Researcher: The target, a cupin type-2 domain-containing protein from Acidobacteriota, presents greasy side chains on β-strands, mixed with polar groups. How does a minibinder cover that surface while satisfying its hydrogen bonds?

Target: MRREGHWLKDGRISETLVKYSDFRIVLILMQAGTLMQEHKADARISIHGLSGRLMVQLPEKTVELSAGDLLVLEKCLPHDVKAVEDSAFLLSISWPHGDGQEA

Starting binder: SVRLYFLLAFGSGSITARDNARMLSILYDAARRAGFSPAVVRLIARNRRRYARLVREGRDRRFRVIVA

Predicted structure:
């Protein structure tokens, strides 16, 4: 599993910890100042802060997500994640239709 | 287990330091099994220890669950 260099040039490392046909958990580490832009998907997404601090930009508001907090996003909601400091979080993705594709 | 994590995350509107520690224990095992770098494994362990300390000190505070 590749964990170096390649991911660090984006200021981010991601590792898939759990993978099922309809569900995935990804551990993400982001360097301070890194921005992760996610497009909408036909999936339910949660972001669970483990360390550091994130600013999650949604269409109508910005959510500050501190270590220990959990953010659950509405399906198909566009979101950007910015690391205010070196941060780690879990990205959980659930596809209600079980194929991991956009619907 | 992963199922327990989701029940806790979606069931109460908040999660505790104990819940965070339990989740990080599961992730620690998964990361070691998957062969993640020592740096990633140490990060997970350090954060687990932080939450476990809050529990041991009787400071099992609640953290936010935000639905947006």
């Amino acid at each position: 599993m590749r964990r170096e260099g390649h991911w660090l040039k984006d200021g981010r490392i991601s590792e898939t910890l759990v993978k099922y046909s309809d569900f995935r958990i990804v551990l993400i580490l982001m360097q301070a100042g890194t921005l992760m832009q996610e497009h909408k998907a036909d999936a339910r997404i949660s972001i669970h802060g483990l360390s550091g601090r994130l600013m999650v930009q949604l269409p109508e508001k910005t959510v500050e997500l501190s270590a220990g907090d959990l953010l659950v996003l509405e399906k198909c909601l566009p979101h950007d994640v910015k690391a205010v400091e070196d941060s780690a979080f879990l990205l959980s993705i659930s596809w209600p239709h079980g194929d991991g594709q956009e619907a | 287990s992963v199922r327990l994590y989701f029940l806790l995350a979606f069931g109460s509107g908040s999660i505790t330091a104990r819940d965070n520690a339990r989740m990080l224990s599961i992730l620690y095992d998964a990361a070691r099994r998957a062969g993640f770098s020592p740096a990633v494994v140490r990060l997970i362990a350090r954060n687990r220890r932080r939450y476990a300390r809050l529990v041991r000190e009787g400071r099992d505070r609640r953290f936010r669950v935000i639905v947006a």

Modeller: All structures and outcomes here are computational predictions, plausible estimates rather than measured results. Mutations always refer to the binder, and each trial is compared with the baseline, the best design so far.

Researcher: Take I66V. On the binder's second strand, I66 touches target V63 and L71, and its backbone pairs with target L70 and V72. Might the variant be expected to bind more poorly?

Modeller: No; binding should be similar. Valine keeps those contacts, so the extra methyl seems dispensable. The baseline stays.

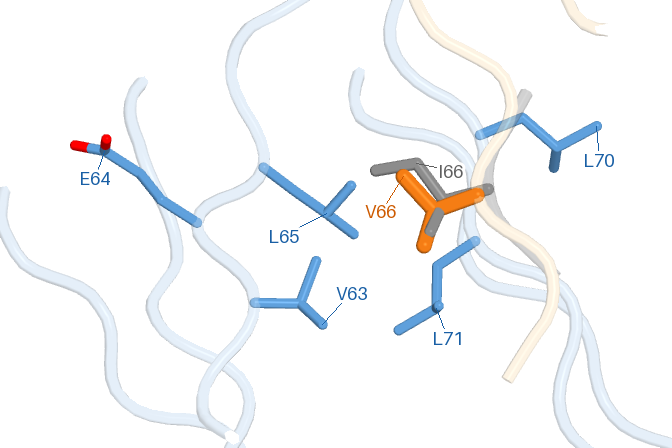
I66V near target V63, L70 and L71, with the old side chain gray, the new one orange and target residues blue. In every panel, a dashed line is a polar contact in that particular model; the description keeps to bonds found in a majority of the models.

Researcher: Y5Q replaces a first-helix tyrosine that hydrogen-bonds to target H48. Is it predicted to bind more strongly or weakly?

Modeller: Neither, about on par, so it isn't kept. Glutamine finds no steady partner, and binder V2 and F6 lose some packing. That hydrogen bond apparently contributes little.

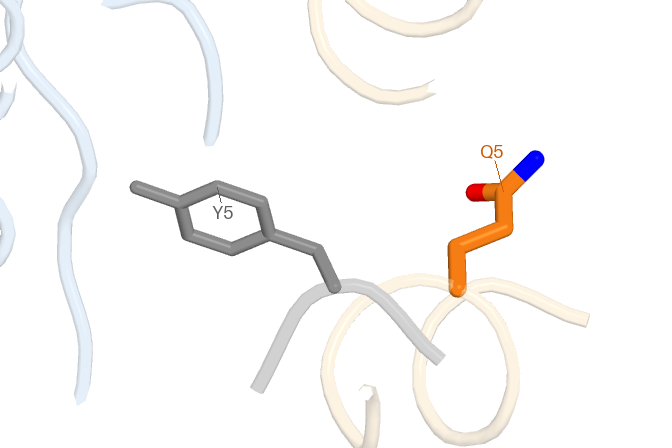
Y5Q, with the old binder laid onto the new pose and no target residue close enough to draw.

Researcher: Consider V2R, L27F and A68P. V2 touches target V18 and F23, second-helix L27 touches target L17 and L90, and A68's backbone pairs with target V72 and E74. Is the set likely to harm binding?

Modeller: No, likely neutral. R2 gains a salt bridge to target D22, and F27 adds target I25. Proline, lacking an amide hydrogen, trades backbone pairing for contact with target L58, L71 and L73. Gains and losses may cancel, and the baseline stands.

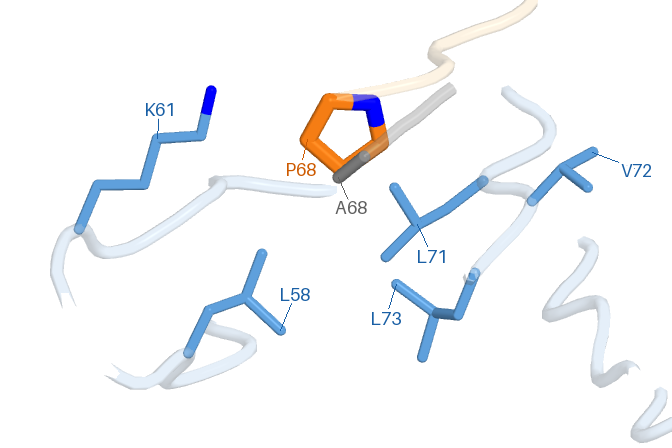
A68P near target L58, L71, V72 and L73.

Researcher: Second-helix L24 rests on target L50, and loop residue F36 on target E15 and L17. What would you anticipate from L24A with F36L?

Modeller: Essentially no predicted change, and neither is kept. Both positions lose steady contact, but binder N47 now engages target L50, perhaps compensating.

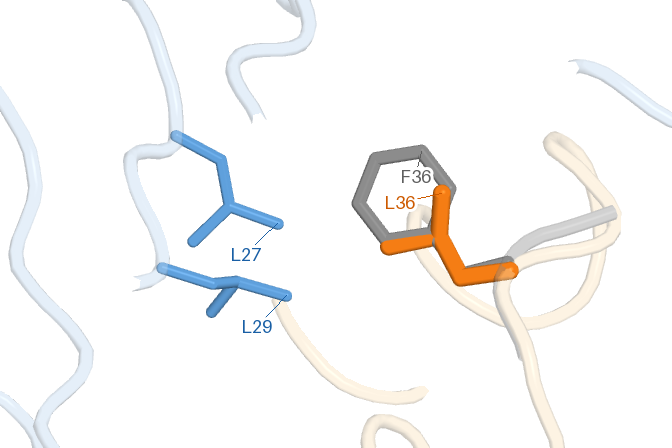
F36L near target L27 and L29, with the old binder laid onto the new pose.

Researcher: Now M23L, N47E and V65I. M23 touches target H48, third-helix N47 grazes target L50 and S51, and V65 touches target L70. Is predicted binding gained or reduced?

Modeller: Neither; it's unchanged, as is the baseline. L23 adds target L90, E47 hydrogen-bonds to target S51, and I65 keeps its partner. Packing lost by binder F6, F10 and Y51 may offset the gains.

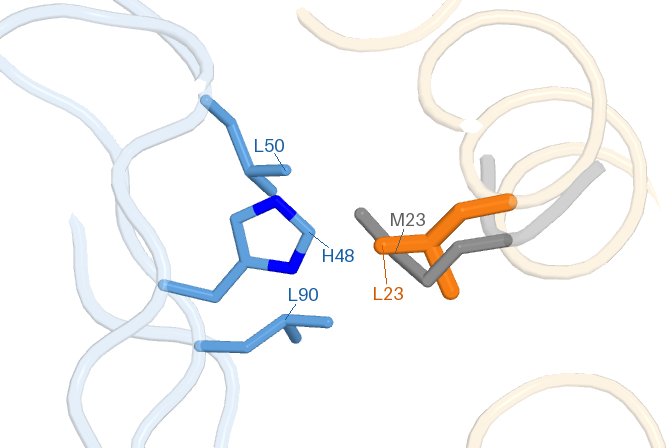
M23L near target H48, L50 and L90.

Researcher: A34Q alters a second-helix residue whose backbone hydrogen-bonds to target R3. Might it be expected to bind more poorly?

Modeller: No; it should bind better, and becomes the baseline. Glutamine hydrogen-bonds to the backbone of target L17, plausibly securing this end of the helix to a strand instead of a loop.

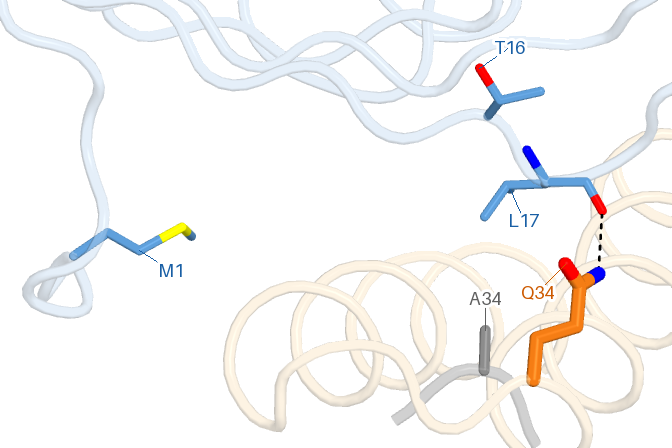
A34Q near target M1, T16 and L17.

Researcher: Second-strand R64 forms a salt bridge with target D69, hydrogen-bonds to target E64's backbone and pairs with target L70. Is R64I predicted to be stronger or weaker?

Modeller: Weaker, so arginine stays. The binder no longer has a reliable placement. Isoleucine cannot supply the charge or side-chain hydrogen bonds that this acidic patch seems to need.

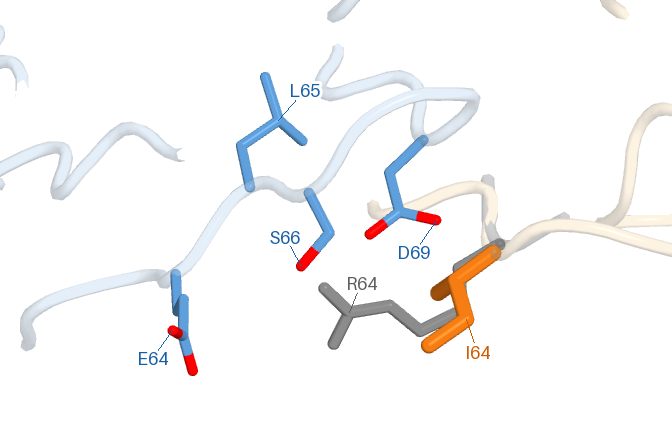
R64I near target E64, S66 and D69.

Researcher: A39, in the third helix, has no steady target contact. Is A39R likely to be harmful?

Modeller: No, likely neutral, and it isn't adopted. Arginine finds no lasting partner either, so its charge probably faces solvent.

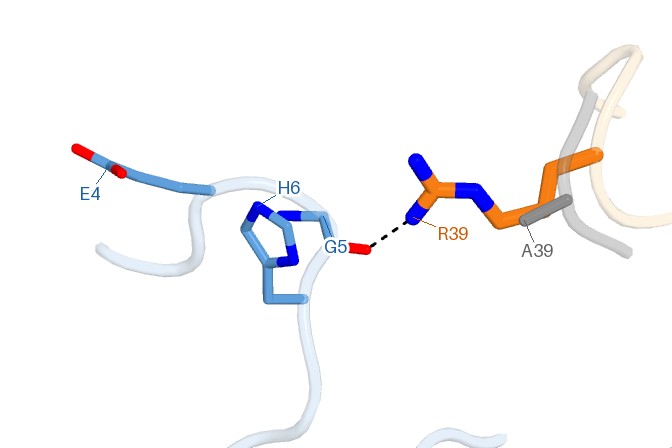
A39R near target E4, G5 and H6.

Researcher: Take F10M, L27V and L43I. First-helix F10 touches target V72, L27 touches target L17 and L90, and third-helix L43 touches target L27, L29 and A88. What would you anticipate?

Modeller: Essentially no change in predicted binding, so the baseline holds. M10 and V27 keep their partners, while I43 retains only target L29. All remain hydrophobic, which may explain the tolerance.

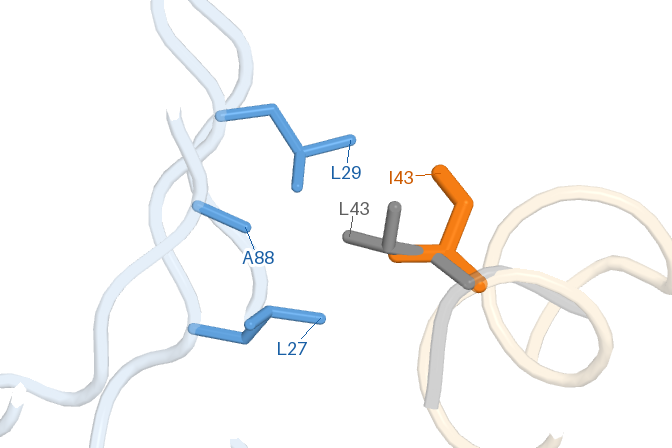
L43I near target L27, L29 and A88.

Researcher: What about F6R, M23R and R64W? In this baseline F6 brushes target S46 and S92, M23 has no steady contact, and R64 holds target D69. Is predicted binding gained or reduced?

Modeller: Greatly reduced, and the set is dropped. No convincing pose emerges. Losing the salt bridge is suspect, given R64I, but two new charges beside a greasy surface could contribute.

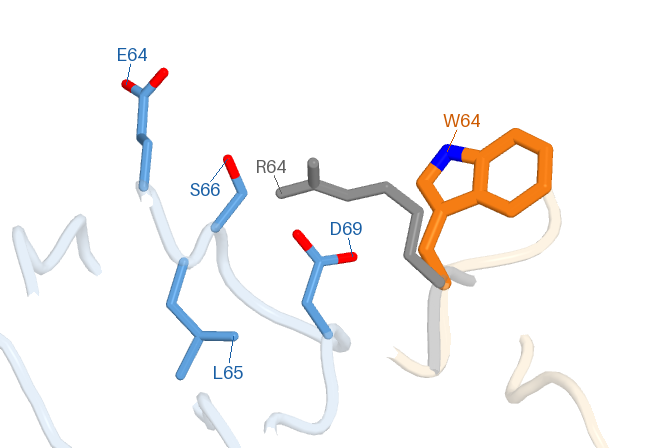
R64W near target E64, S66 and D69.

Researcher: Third-helix R50 hydrogen-bonds to target L50's backbone, and second-strand F63 lies against target A67 and G68. Might R50N with F63D be expected to bind more poorly?

Modeller: Yes, far poorer binding is expected, with no trustworthy pose, so both are discarded. Aspartate would put negative charge near target D69, and asparagine has less reach than arginine. Either could be responsible.

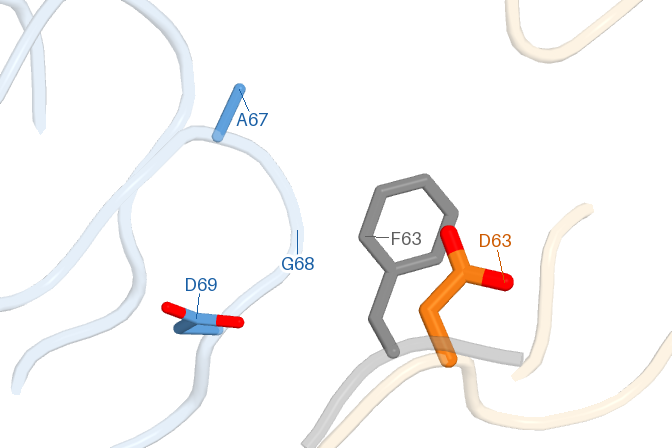
F63D near target A67, G68 and D69.

Researcher: F63Y changes that same ring over target A67 and G68. Is the prediction stronger or weaker?

Modeller: Neither, about on par, so phenylalanine stays. Tyrosine covers the same residues, suggesting that the flat ring does the work and the hydroxyl adds little.

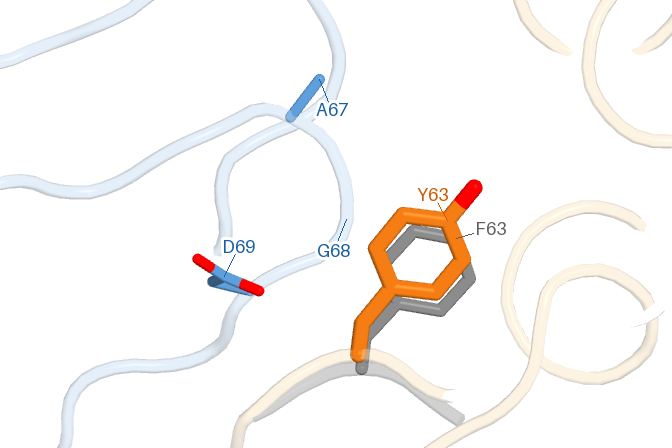
F63Y near target A67, G68 and D69.

Researcher: L24 touches target L50, and third-helix I44 touches target L27. Is L24R with I44A likely to be harmful?

Modeller: Yes, likely very harmful, and neither is kept. The model cannot dock the variant with confidence. Since alanine was tolerated at 24 alongside F36L, I suspect a buried charge there, the lost bulk at 44, or both.

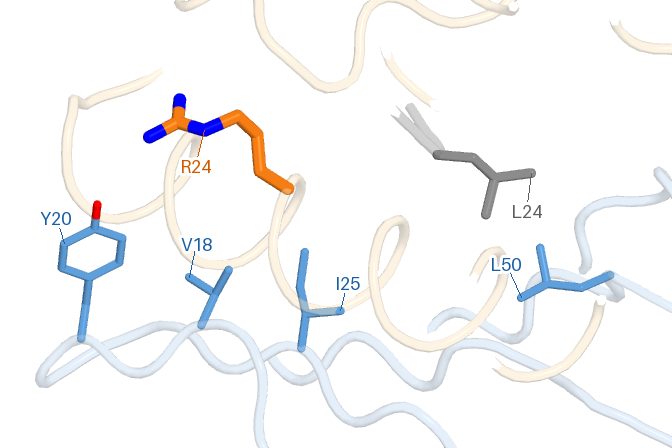
L24R near target V18, Y20, I25 and L50, with the variant laid onto the earlier design's pose.

Researcher: Consider just F10M and L43I, where F10 meets target V72 and L43 meets target L27, L29 and A88. What would you anticipate?

Modeller: A predicted improvement, and both join the baseline. M10 keeps target V72 and I43 only target L29, so the contacts don't explain it. The pair was neutral with L27V, hinting that valine there cancelled the benefit.

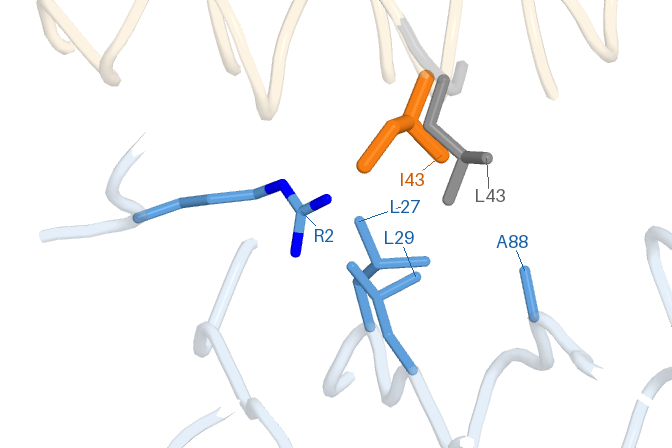
L43I near target L27, L29 and A88.

Researcher: N47 now lies against target L50. Is predicted binding gained or reduced with N47H?

Modeller: Gained, making this the baseline. Histidine packs against target L50 and S51 and hydrogen-bonds to the serine, although binder R50 loses its hydrogen bond. A polar ring seems to suit this mixed patch.

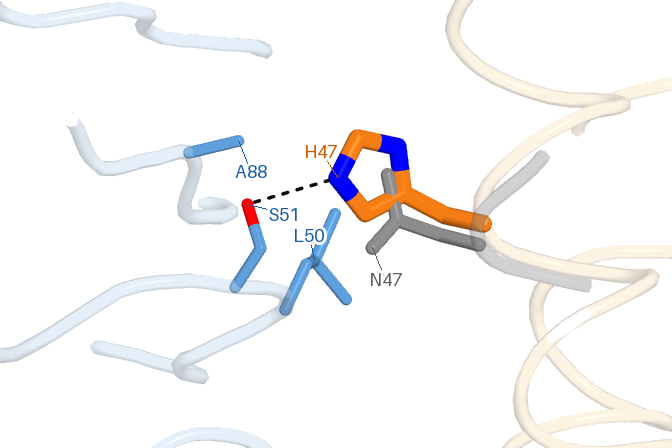
N47H near target L50, S51 and A88.

Researcher: First-helix R3 forms a salt bridge with target D22 and touches target F23, while H47 holds target L50 and S51. Might R3L with H47N be expected to bind more poorly?

Modeller: No; binding should be similar, and the baseline stays. L3 has no steady contact, N47 keeps only target L50, and binder Q34 loses its hydrogen bond. The contacts don't explain this tolerance, which cautions against calling histidine essential.

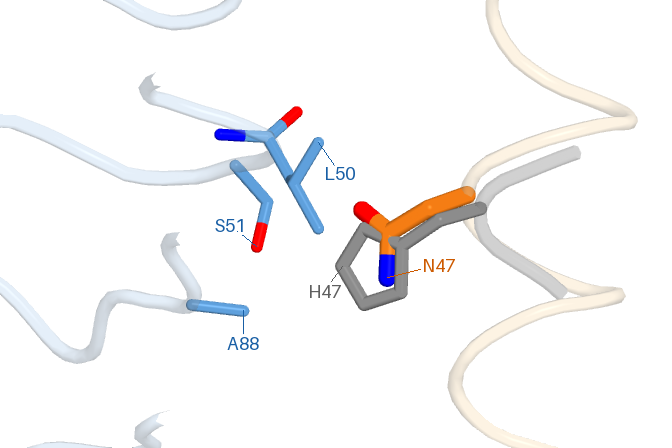
H47N near target L50, S51 and A88.

Researcher: Take I43L, R50G and F63Y. I43 touches target L29, R50 only skims target L50, S51 and A67, and F63 covers target A67 and G68. Is the prediction stronger or weaker?

Modeller: Much weaker, so none is kept. L43 regains target L27 and Y63 keeps its partners, but G50 has no steady contact, and binder M23 and H47 each lose an interaction. F63Y was neutral alone, so I suspect glycine loosens the third helix, though reverting position 43 may also cost something.

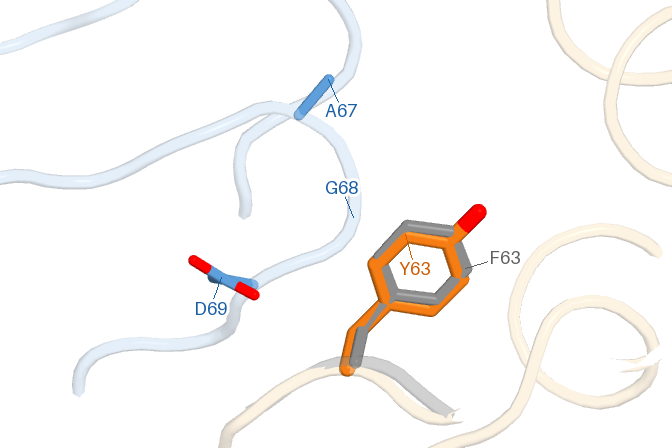
F63Y near target A67, G68 and D69.

Researcher: M23 now touches target H48 and L90. Is M23F likely to be harmful?

Modeller: Yes, likely harmful, so the baseline holds. The ring adds target I25, but binder R3 loses target D22 and F23. In these surroundings, the extra bulk may shift the binder.

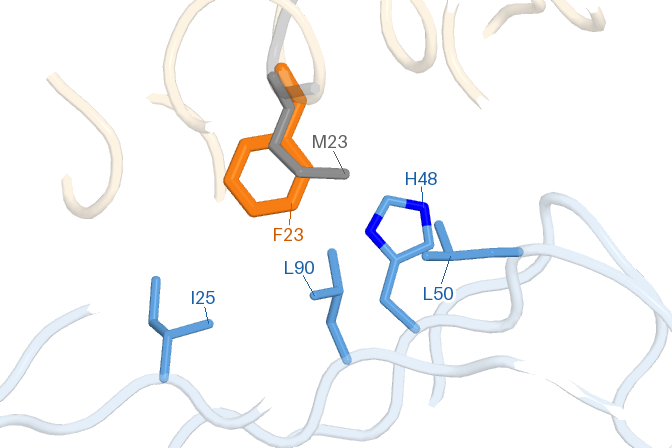
M23F near target I25, H48, L50 and L90.

Researcher: Consider A9L, M23F and F36A. First-helix A9 grazes target L70, M23 touches target H48 and L90, and F36 touches target T16 and L17. What would you anticipate?

Modeller: A predicted improvement, and all three are kept. F23 retains methionine's partners, while L9 and A36 make only glancing contact. Binder L27 gains target V18 and I25, and A31 gains target L17, though Q34 loses its bond to that residue. Since M23F hurt alone, its companions presumably let the second helix settle differently, but neither can be credited separately.

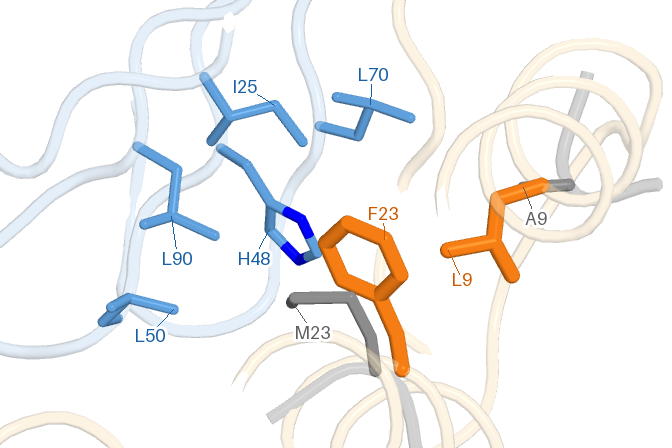
M23F and A9L near target I25, H48, L50, L70 and L90.

Researcher: Which design is best overall?

Modeller: That last one, predicted to bind far better than the start, with a confidently modelled interface. It carries A9L, F10M, M23F, A34Q, F36A, L43I and N47H.

Final binder: SVRLYFLLLMGSGSITARDNARFLSILYDAARRQGASPAVVRIIARHRRRYARLVREGRDRRFRVIVA

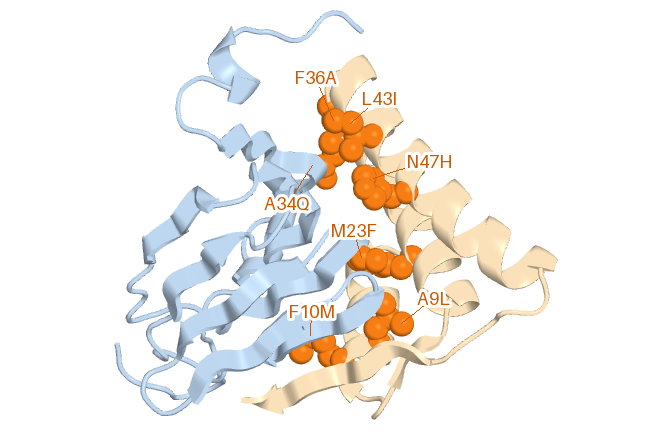
The final complex, with the target pale blue, the binder pale orange and side chains that differ from the start as orange spheres.

Researcher: What does this target want from a binder?

Modeller: The predictions favor a strand, binder residues 64 to 68, paired with the target's edge around L70 and V72. They favor arginine at 64 facing target D69, an aromatic ring at 63 over target G68, and a branched hydrophobe at 66.

On the helices, they favor hydrophobic side chains at binder 6, 10, 23, 24, 27, 43 and 44, covering target L17, F23, L27, L50, V72 and L90. Around those, binder Q34, N20 and Y51 hydrogen-bond to target backbone, and H47 to target S51. Phenylalanine at 23 is favored only together with the changes at 9 and 36.

The clearest thing to avoid is replacing binder R64. The predictions also disfavor combinations that put charge at 6, 23, 24 or 63, shrink 44 or replace R50, though those effects were never isolated.